# Designing a minibinder for Dnd system-associated protein 4

Target, Dnd system-associated protein 4 from Cytophagales (possibly one domain of it): MKNLRIYIDKDKHETYEKLVKRGSENPDHYPFQTMKDLFMLAACMGQKYNAFEEITASKDIFSSDVFEEKVDVPVLIAIAFAKEKNLLNLLNNRKVLDIAQGYANGGIVYVVEEIVNNPGKPLDNLVEMVLMD

Starting design: MYPEFKELIEEARPFKAFLRRRLRSDVSKITTEEWEEFAERSEEFAEAILSLDEEEAEELVEEVLVDIQVFRILHKAYTGDRDDDDRDRARR

The predicted pose of the binder on its target:
């Protein structure tokens, strides 16, 4: 999966910039070290809550080259497979990423609700997300 | 339920329960070896999803993928500082 761009809605860009801190010296408050890490969680949250939102005013935030082939790529394909149930679409990397982008667009609100809007440190709120299950 | 799907879920749940117990006690004390085991199991579950039929895949995706992403984020948060001084603790 190479030479593709990852897009979010433009009005979500400030949220990504506020939450993502590269080289995190304070992981308690800034656990998301890369745009990709936040995107992947938002896409999975969107799929979990069936929250798909088409992107209307796109903003480019990172290259598909940063996805880890052993974990990120299989997760992206799994999300696409669960939604489309059509193996031919899985051969098209742009279609796989478009599905993930729609789920990330709908899912980012759930990340904000769980991580930012709950009291306490963002890192602790991530732990609580797993424990609530 | 298909036997393969049930087996994957049953293996995932004990591993999740182990990590949840460690998360409740003290995340900073999870060892490098335990994080690496978690990362390996997360890769196995992500790859296993592609071997399922569509209905099984949807159920597993809903149940597991968020937890996998959270654990990976936590892993980076706690091991990012370890690259500078991992030599002695990595040998356990």
């Amino acid at each position: 999966m190479k030479n593709l761009r990852i897009y979010i809605d433009k009005d979500k860009h400030e949220t990504y910039e506020k939450l993502v801190k590269r080289g995190s010296e304070n992981p308690d408050h800034y656990p998301f070290q890369t745009m990709k890490d936040l995107f992947m969680l938002a896409a999975c949250m969107g799929q979990k809550y069936n929250a798909f939102e088409e992107i209307t005013a796109s903003k480019d935030i990172f290259s598909s080259d940063v996805f880890e082939e052993k974990v990120d790529v299989p997760v992206l394909i799994a999300i696409a497979f669960a939604k489309e149930k059509n193996l031919l679409n899985l051969l098209n990397n742009r279609k796989v990423l478009d599905i993930a982008q729609g789920y990330a667009n709908g899912g980012i609100v759930y990340v904000v609700e769980e991580i930012v809007n709950n009291p306490g440190k963002p890192l602790d709120n991530l732990v609580e997300m797993v424990l609530m299950d | 339920m298909y036997p393969e799907f049930k087996e994957l879920i049953e293996e995932a749940r004990p591993f999740k329960a182990f990590l949840r117990r460690r998360l409740r006690s003290d995340v900073s004390k999870i060892t490098t070896e335990e994080w690496e085991e978690f990362a390996e199991r997360s890769e196995e579950f992500a790859e296993a999803i592609l071997s399922l039929d569509e209905e099984e895949a949807e159920e597993l995706v809903e149940e597991v993928l968020v937890d996998i992403q959270v654990f990976r984020i936590l892993h980076k948060a706690y091991t990012g500082d370890r690259d500078d001084d991992d030599r002695d603790r990595a040998r356990r």

All structures and effects on binding described here are computed predictions, not measurements.

## Trial 1: Gln69 to Phe

Would changing Gln69 to Phe, in the binder's third helix, make it better?

Result: Probably not; predicted binding looks about the same, so the starting design remains the reference, the best so far. Gln69 rests against target Met40, Leu41 and Cys44. The ring gives up Leu41 and reaches Val71 and Val75, while some other binder contacts slip. The extra hydrophobic bulk seems to trade contacts without profit.

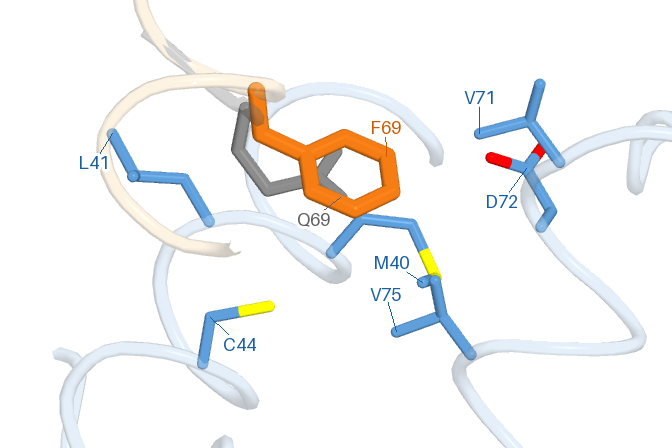
Gln69 to Phe near target Met40, Cys44, Val71 and Val75, with the old side chain gray, the new one orange and target residues blue. Throughout, dashed lines are the polar contacts of just the one model drawn; a bond that most other predictions lack is treated as absent in the text.

## Trial 2: Glu47 to Trp, Val61 to Leu

Is binding preserved when the binder's Glu47 becomes Trp and Val61 becomes Leu?

Result: Preserved and improved, the prediction says, and this becomes the reference. In helix 2, Glu47 only grazes target Lys70 and Pro74, whereas Trp lies against Pro74 and Ile77. In helix 3, Leu61 keeps valine's contacts with target Gln47 and Ala78 and adds Ile79. Both plausibly cover more nonpolar surface, but their contributions cannot be separated.

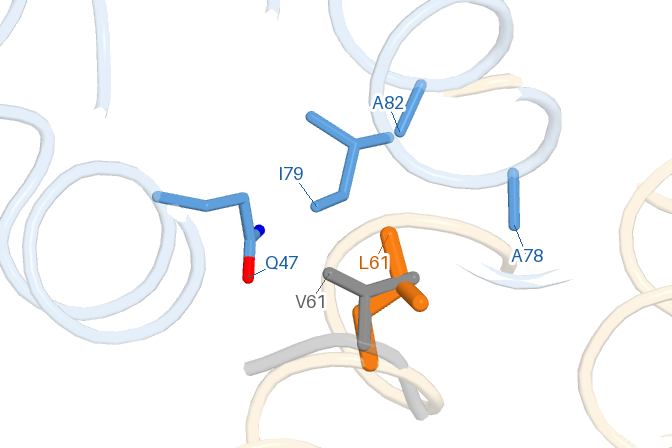
Val61 to Leu, with target Gln47, Ala78 and Ile79.

## Trial 3: Glu54 to Gln, Leu61 to Ile, Asp86 to Glu

True or false: changing the binder's Glu54 to Gln, Leu61 to Ile and Asp86 to Glu would cost it some binding.

Result: False; predicted binding is retained, and the reference stands. Gln54, in helix 3, stays beside target Lys85 and adds hydrogen bonds to the backbone of Ala82 and Lys83. Ile61 keeps target Gln47 but loses Ala78 and Ile79, so gain and loss may cancel. Binder loop position 86 has no lasting contact either way.

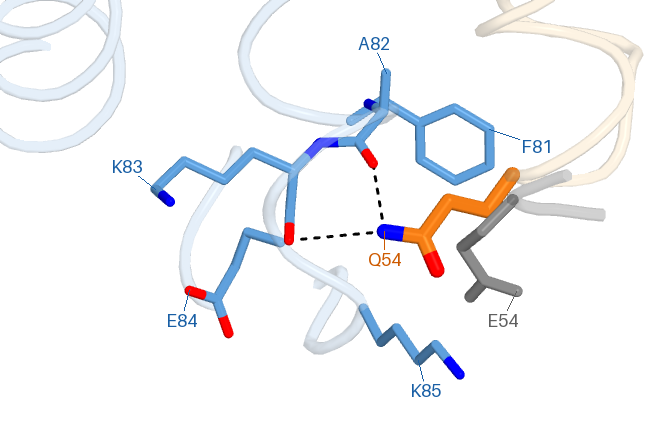
Glu54 to Gln, with target Ala82, Lys83 and Lys85.

## Trial 4: Glu43 to Tyr

How would changing Glu43 to Tyr, in the binder's second helix, affect complex formation?

Result: Complex formation is predicted to be disfavoured, and the change is dropped. Glu43 sits against target Lys70 and Pro74, while Tyr merely brushes Lys70 and Val71. Binder Trp47 also loses target Ile77. A flexible acid probably suits this lysine-bearing loop better than a rigid ring.

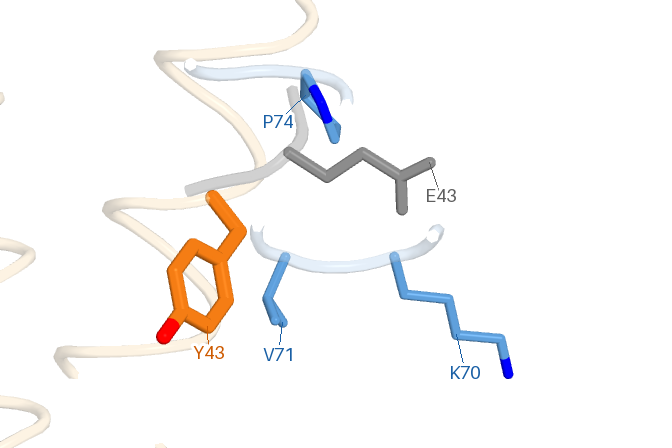
Glu43 to Tyr, with target Lys70, Val71 and Pro74.

## Trial 5: Val70 to Lys, Ala90 to Ile

Is a binder with Val70 changed to Lys and Ala90 to Ile worse than the reference?

Result: Yes, it is predicted to be worse, and neither change is kept. Val70, in helix 3, nestles against target Leu126 and Val130. Lys leaves Leu126, reaches Met129 and forms a salt bridge with Asp133. That ion pair may be poor compensation for placing a charge on a hydrophobic patch. Ile90, in the binder's tail, loses alanine's faint touch on target Val66 and could also contribute.

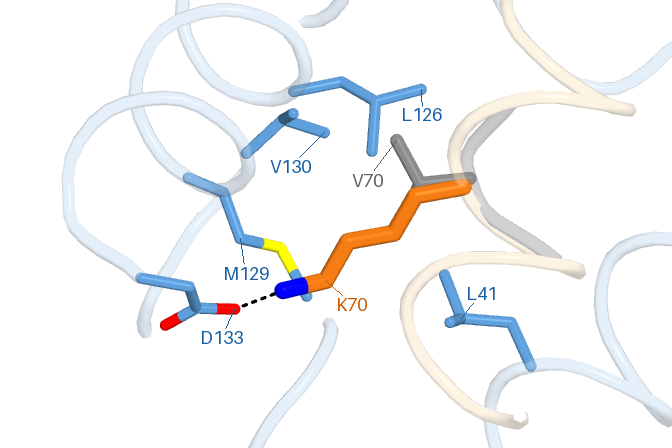
Val70 to Lys, with target Leu126, Met129, Val130 and Asp133.

## Trial 6: Arg20 to Asp, Ala90 to Thr

Should the binder's Arg20 to Asp and Ala90 to Thr go into affinity maturation?

Result: No; they seem to undermine predicted binding. From helix 1, Arg20 lies across target Val130 and Leu131, hydrogen-bonds to the Val130 backbone and pairs with Asp133. Asp hardly reaches this patch, and its negative charge may be unwelcome near target Asp133. Thr90 makes no lasting contact, and its share is unknown.

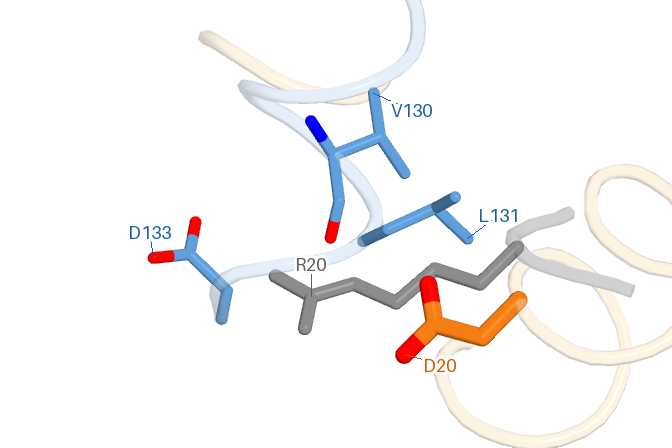
Arg20 to Asp, with target Val130, Leu131 and Asp133.

## Trial 7: Ile49 to Trp, Glu62 to Ser

Would changing Ile49 to Trp and Glu62 to Ser make the binder better?

Result: Probably not; predicted binding looks unchanged, and the reference stays. In helix 2, Trp49 keeps isoleucine's contacts with target Ala78 and Phe81 and adds Ile77. In helix 3, Ser62 exchanges contact with target Lys48 for a hydrogen bond to Gln47. There appears to be room for a large ring at 49, without evident reward.

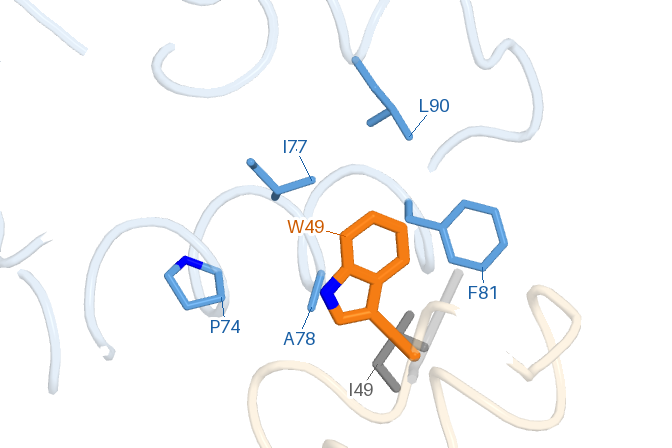
Ile49 to Trp, with target Ile77, Ala78 and Phe81.

## Trial 8: Glu54 to Pro

Is binding preserved when the binder's Glu54 becomes Pro?

Result: It is predicted to be preserved and improved, giving a new reference. Glu54 touches only target Lys85, while Pro also meets Phe81. Binder Leu50 and Ala57 regain target Ile77 and Phe81, respectively. Proline often disrupts helices but is comfortable near their beginnings, as here in helix 3, and its nonpolar ring likely suits the aromatic neighbour.

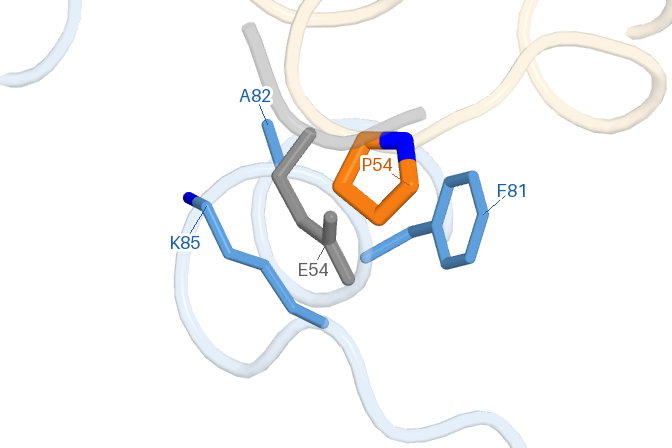
Glu54 to Pro, with target Phe81 and Lys85.

## Trial 9: Val70 to Gly, Ile73 to Thr

True or false: changing the binder's Val70 to Gly and Ile73 to Thr would cost it some binding.

Result: True, predicted binding falls, and both are discarded. These helix 3 residues face a hydrophobic patch. Gly70 retains only glancing contact with target Leu126 and Val130. Thr73 keeps target Phe32 and Leu126 but loses Pro31 and Leu41. The smaller side chains probably leave the patch underfilled, and glycine may also loosen the helix.

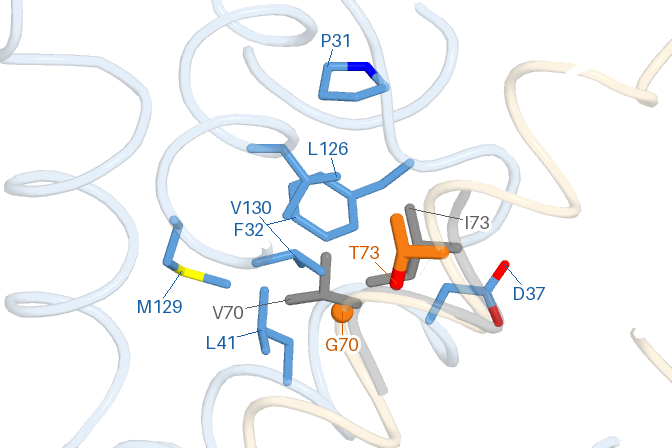
Ile73 to Thr and Val70 to Gly, with target Pro31, Phe32, Leu41, Leu126 and Val130.

## Trial 10: Arg20 to Asn, Glu62 to Arg, Leu74 to Tyr

What happens to complex formation if the binder's Arg20 becomes Asn, Glu62 becomes Arg and Leu74 becomes Tyr?

Result: Complex formation is predicted to be favoured, and all three enter the reference. Asn20 keeps only target Leu131, giving up the Asp133 salt bridge. Where Glu62 skims target Gln47 and Lys48, Arg lies along both and makes a backbone hydrogen bond with Gln47. Tyr74, in helix 3, covers target Leu123 and Val127 as Leu does.

No single change can take the credit, but the salt bridge is evidently dispensable here. Neutral Asn may avoid a repulsion that Asp suffers in trial 6.

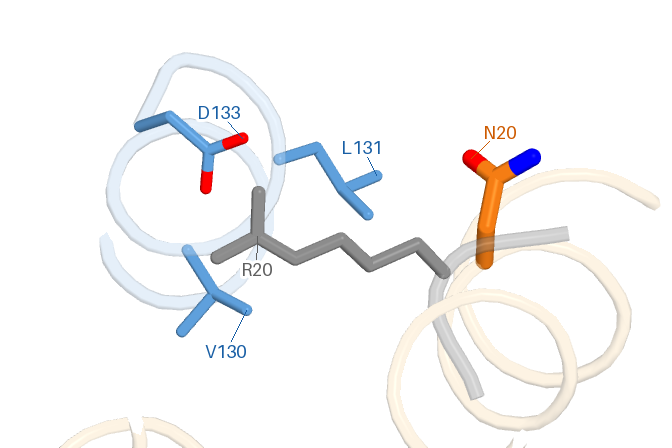
Arg20 to Asn, with target Val130, Leu131 and Asp133.

## Trial 11: Ala57 to Asp, Ile73 to Met

Is a binder with Ala57 changed to Asp and Ile73 to Met worse than the reference?

Result: Yes, far worse in the prediction, so the reference holds. In helix 3, Asp57 loses alanine's contact with target Phe81. Met73 keeps target Pro31 and Phe32 but swaps Leu41 for Leu126, and the binder shifts on the target. A charge beside an aromatic ring could be responsible, as could losing isoleucine's branched shape.

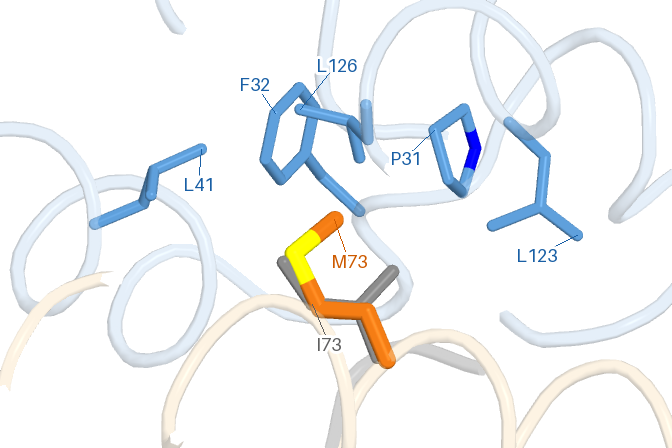
Ile73 to Met, with target Pro31, Phe32, Leu41 and Leu126.

## Trial 12: Glu40 to Asp, Arg62 to Thr, Gln69 to Ala

Should the binder's Glu40 to Asp, Arg62 to Thr and Gln69 to Ala go into affinity maturation?

Result: Optional; predicted binding seems unaffected, and they are not kept. In helix 2, Asp40 turns a faint contact with target Lys70 into a salt bridge. Thr62 keeps target Lys48 but loses Gln47, and Ala69 keeps Leu41 and Cys44 but loses Met40. These effects may offset each other, though with trial 1 they suggest that position 69 is tolerant.

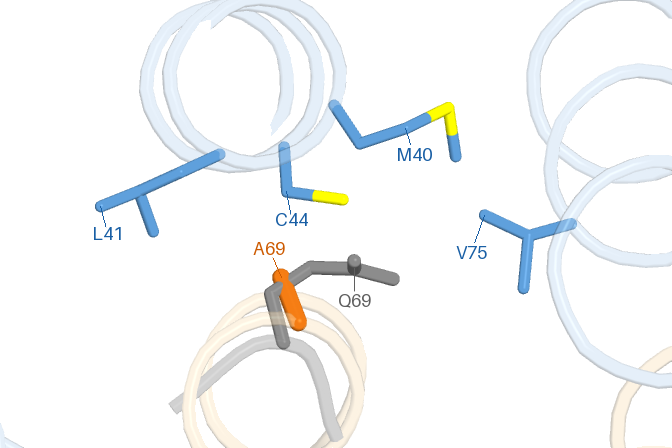
Gln69 to Ala, with target Met40, Leu41 and Cys44.

## Trial 13: Ile49 to Glu, Glu58 to Ile, Leu61 to Tyr

Would changing Ile49 to Glu, Glu58 to Ile and Leu61 to Tyr make the binder better?

Result: Probably not; the prediction looks far worse, and all are rejected. The binder cannot be placed reliably, so its new contacts are unknown. In the reference, Ile49 and Leu61 meet target Ala78, and Glu58, in helix 3, makes a backbone hydrogen bond with target Gln47. A charge at 49 or crowding at 61 could spoil this largely nonpolar fit.

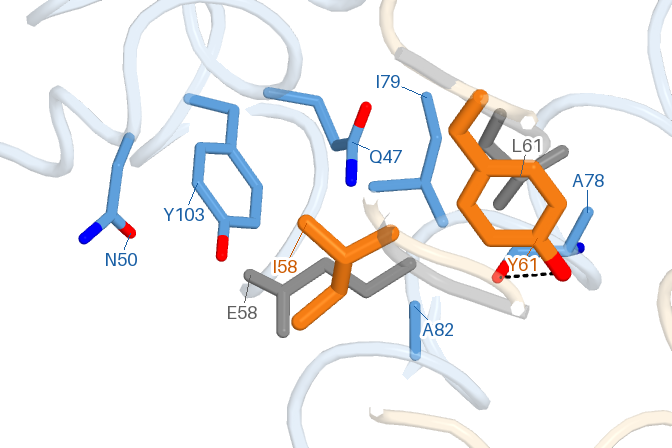
Leu61 to Tyr and Glu58 to Ile, with target Gln47, Ala78 and Ile79.

## Trial 14: Ile49 to Leu, Leu65 to Trp

Is binding preserved when the binder's Ile49 becomes Leu and Leu65 becomes Trp?

Result: Yes, and it is predicted to improve, making this the reference. Leu49 keeps target Ala78 and exchanges Phe81 for Val75. Trp65, in helix 3, keeps target Cys44 and Val75 but loses Ile79. The binder shifts, bringing its Ala46 onto target Val71 and its Leu50 onto Pro74. The benefit may come from this reseating as a whole.

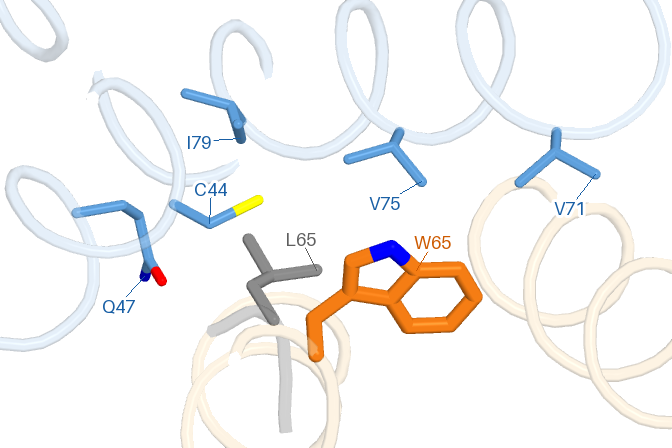
Leu65 to Trp, with target Cys44, Val75 and Ile79.

## Trial 15: Trp47 to Phe, Asp81 to Ala

True or false: changing the binder's Trp47 to Phe and Asp81 to Ala would cost it some binding.

Result: False; it gains predicted binding and becomes the reference. Phe47 cannot make tryptophan's hydrogen bond to the target Lys70 backbone, and only grazes Pro74. Position 81, late in helix 3, has no lasting contact before or after. The contacts do not explain the gain.

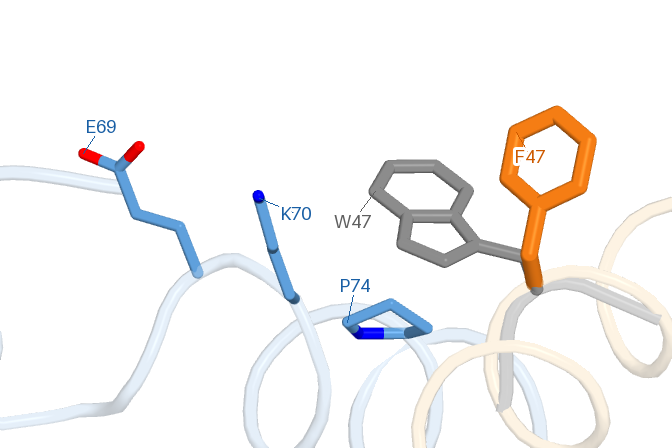
Trp47 to Phe, with target Lys70 and Pro74.

## Trial 16: Lys6 to Tyr, Asp85 to Arg

How would changing the binder's Lys6 to Tyr and Asp85 to Arg affect complex formation?

Result: They are predicted to leave it essentially unaffected, and the reference stays. Position 6, in helix 1, makes no regular target contact with either residue. In the tail, Arg85 just reaches target Glu25, which Asp does not. The charges are complementary, but the encounter is probably too fleeting to matter.

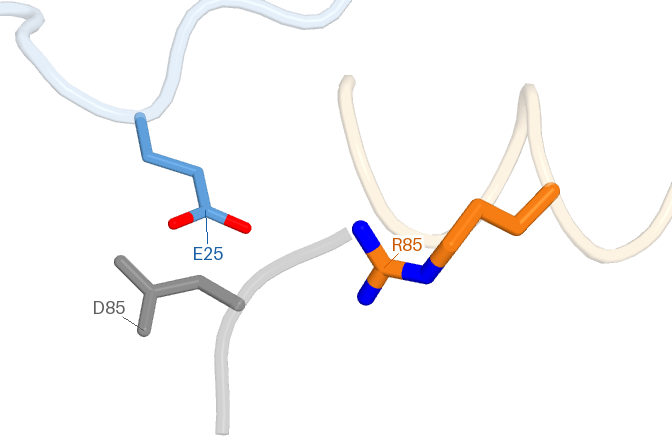
Asp85 to Arg near target Glu25, with the old binder laid onto the new pose.

## Trial 17: Glu43 to Phe, Ala81 to Tyr

Is a binder with Glu43 changed to Phe and Ala81 to Tyr worse than the reference?

Result: Yes, it is predicted to be far worse, and both are dropped. Phe43 leaves target Lys70 and Val71 for Pro74, while binder Ala46, Leu49 and Leu50 all lose contacts. Tyr81 newly touches target Ser24 and hydrogen-bonds to the Glu25 backbone. Trial 4 points to the ring at 43 as a likely cause, though Tyr81 may contribute.

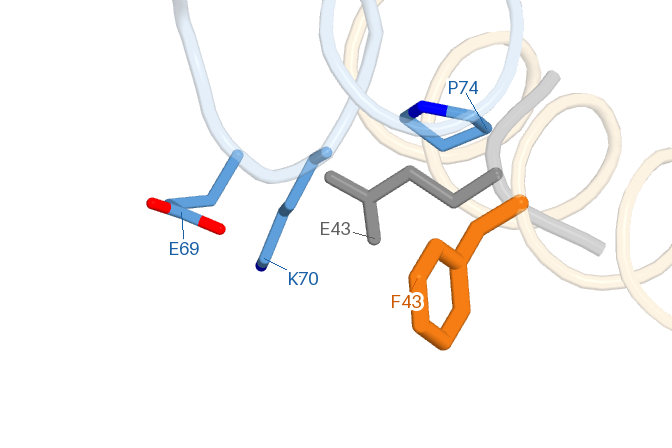
Glu43 to Phe near target Lys70 and Pro74, with the old binder laid onto the new pose.

## Trial 18: Trp65 to Leu, Tyr74 to Ile

Should the binder's Trp65 to Leu and Tyr74 to Ile go into affinity maturation?

Result: No; they seem to undermine predicted binding severely. Leu65 keeps target Cys44 and Val75 and regains Ile79, and Ile74 still meets Leu123 and Val127. Yet binder Leu23, Ala46 and Leu49 lose target Val127, Val71 and Val75, respectively. The larger rings may support the current seating, although which matters more is unresolved.

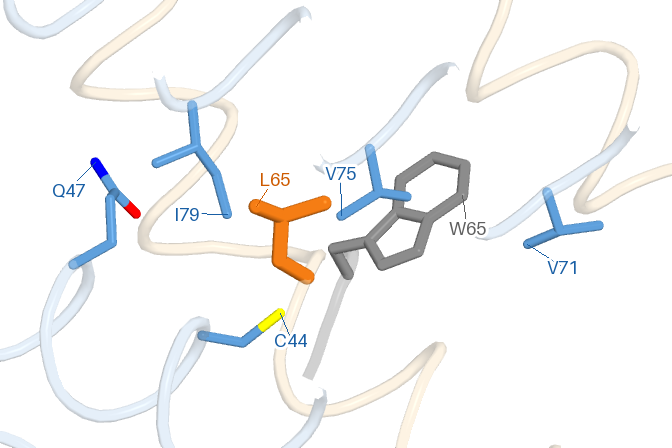
Trp65 to Leu, with target Cys44, Val75 and Ile79.

## The final design

The best design comes from trial 15. It is predicted to bind far better than the start, with a confidently modelled interface. It carries Arg20 to Asn, Glu47 to Phe, Ile49 to Leu, Glu54 to Pro, Val61 to Leu, Glu62 to Arg, Leu65 to Trp, Leu74 to Tyr and Asp81 to Ala.

Final sequence: MYPEFKELIEEARPFKAFLNRRLRSDVSKITTEEWEEFAERSEEFAFALLSLDPEEAEELLREVWVDIQVFRIYHKAYTGARDDDDRDRARR

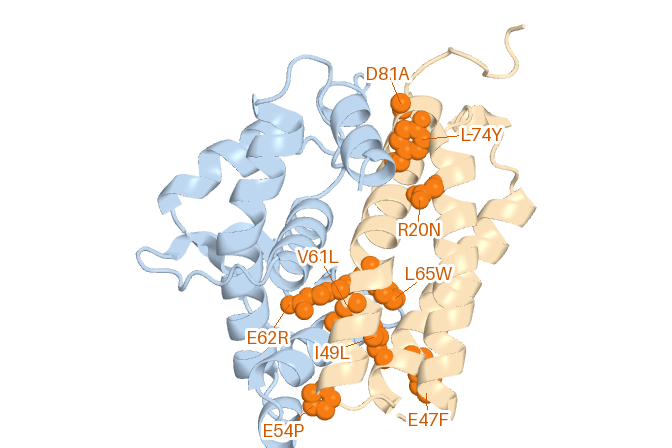
The final complex, with the target pale blue, the binder pale orange and side chains that differ from the start as orange spheres.

## What this target wants

The predictions favor hydrophobic coverage of two target regions. On the surface running from Cys44 to Val75, Ala78 and Phe81, they favor the binder's Leu49, Leu61 and Trp65, with Pro54 at the edge as the only gain traced to a single change. On the patch formed by target Phe32, Leu41 and Leu123 to Val130, they favor branched Val70 and Ile73 alongside aromatic Tyr74.

Around these, the modelled binder keeps Glu43 beside target Lys70, while Arg72 and Lys76 pair with target Glu68, Asp72 and Asp37. Those two basic residues are never varied, so their importance is untested. Binder positions 62 and 69 appear more forgiving.

The predictions discourage rings at binder position 43, an acid at 20, charges at 49, 57 or 70, and shrinking 65, 70, 73 or 74, although most of this evidence comes from combined changes. An added salt bridge or hydrogen bond is no assurance of better predicted binding, and the fit of the whole binder appears to count for more.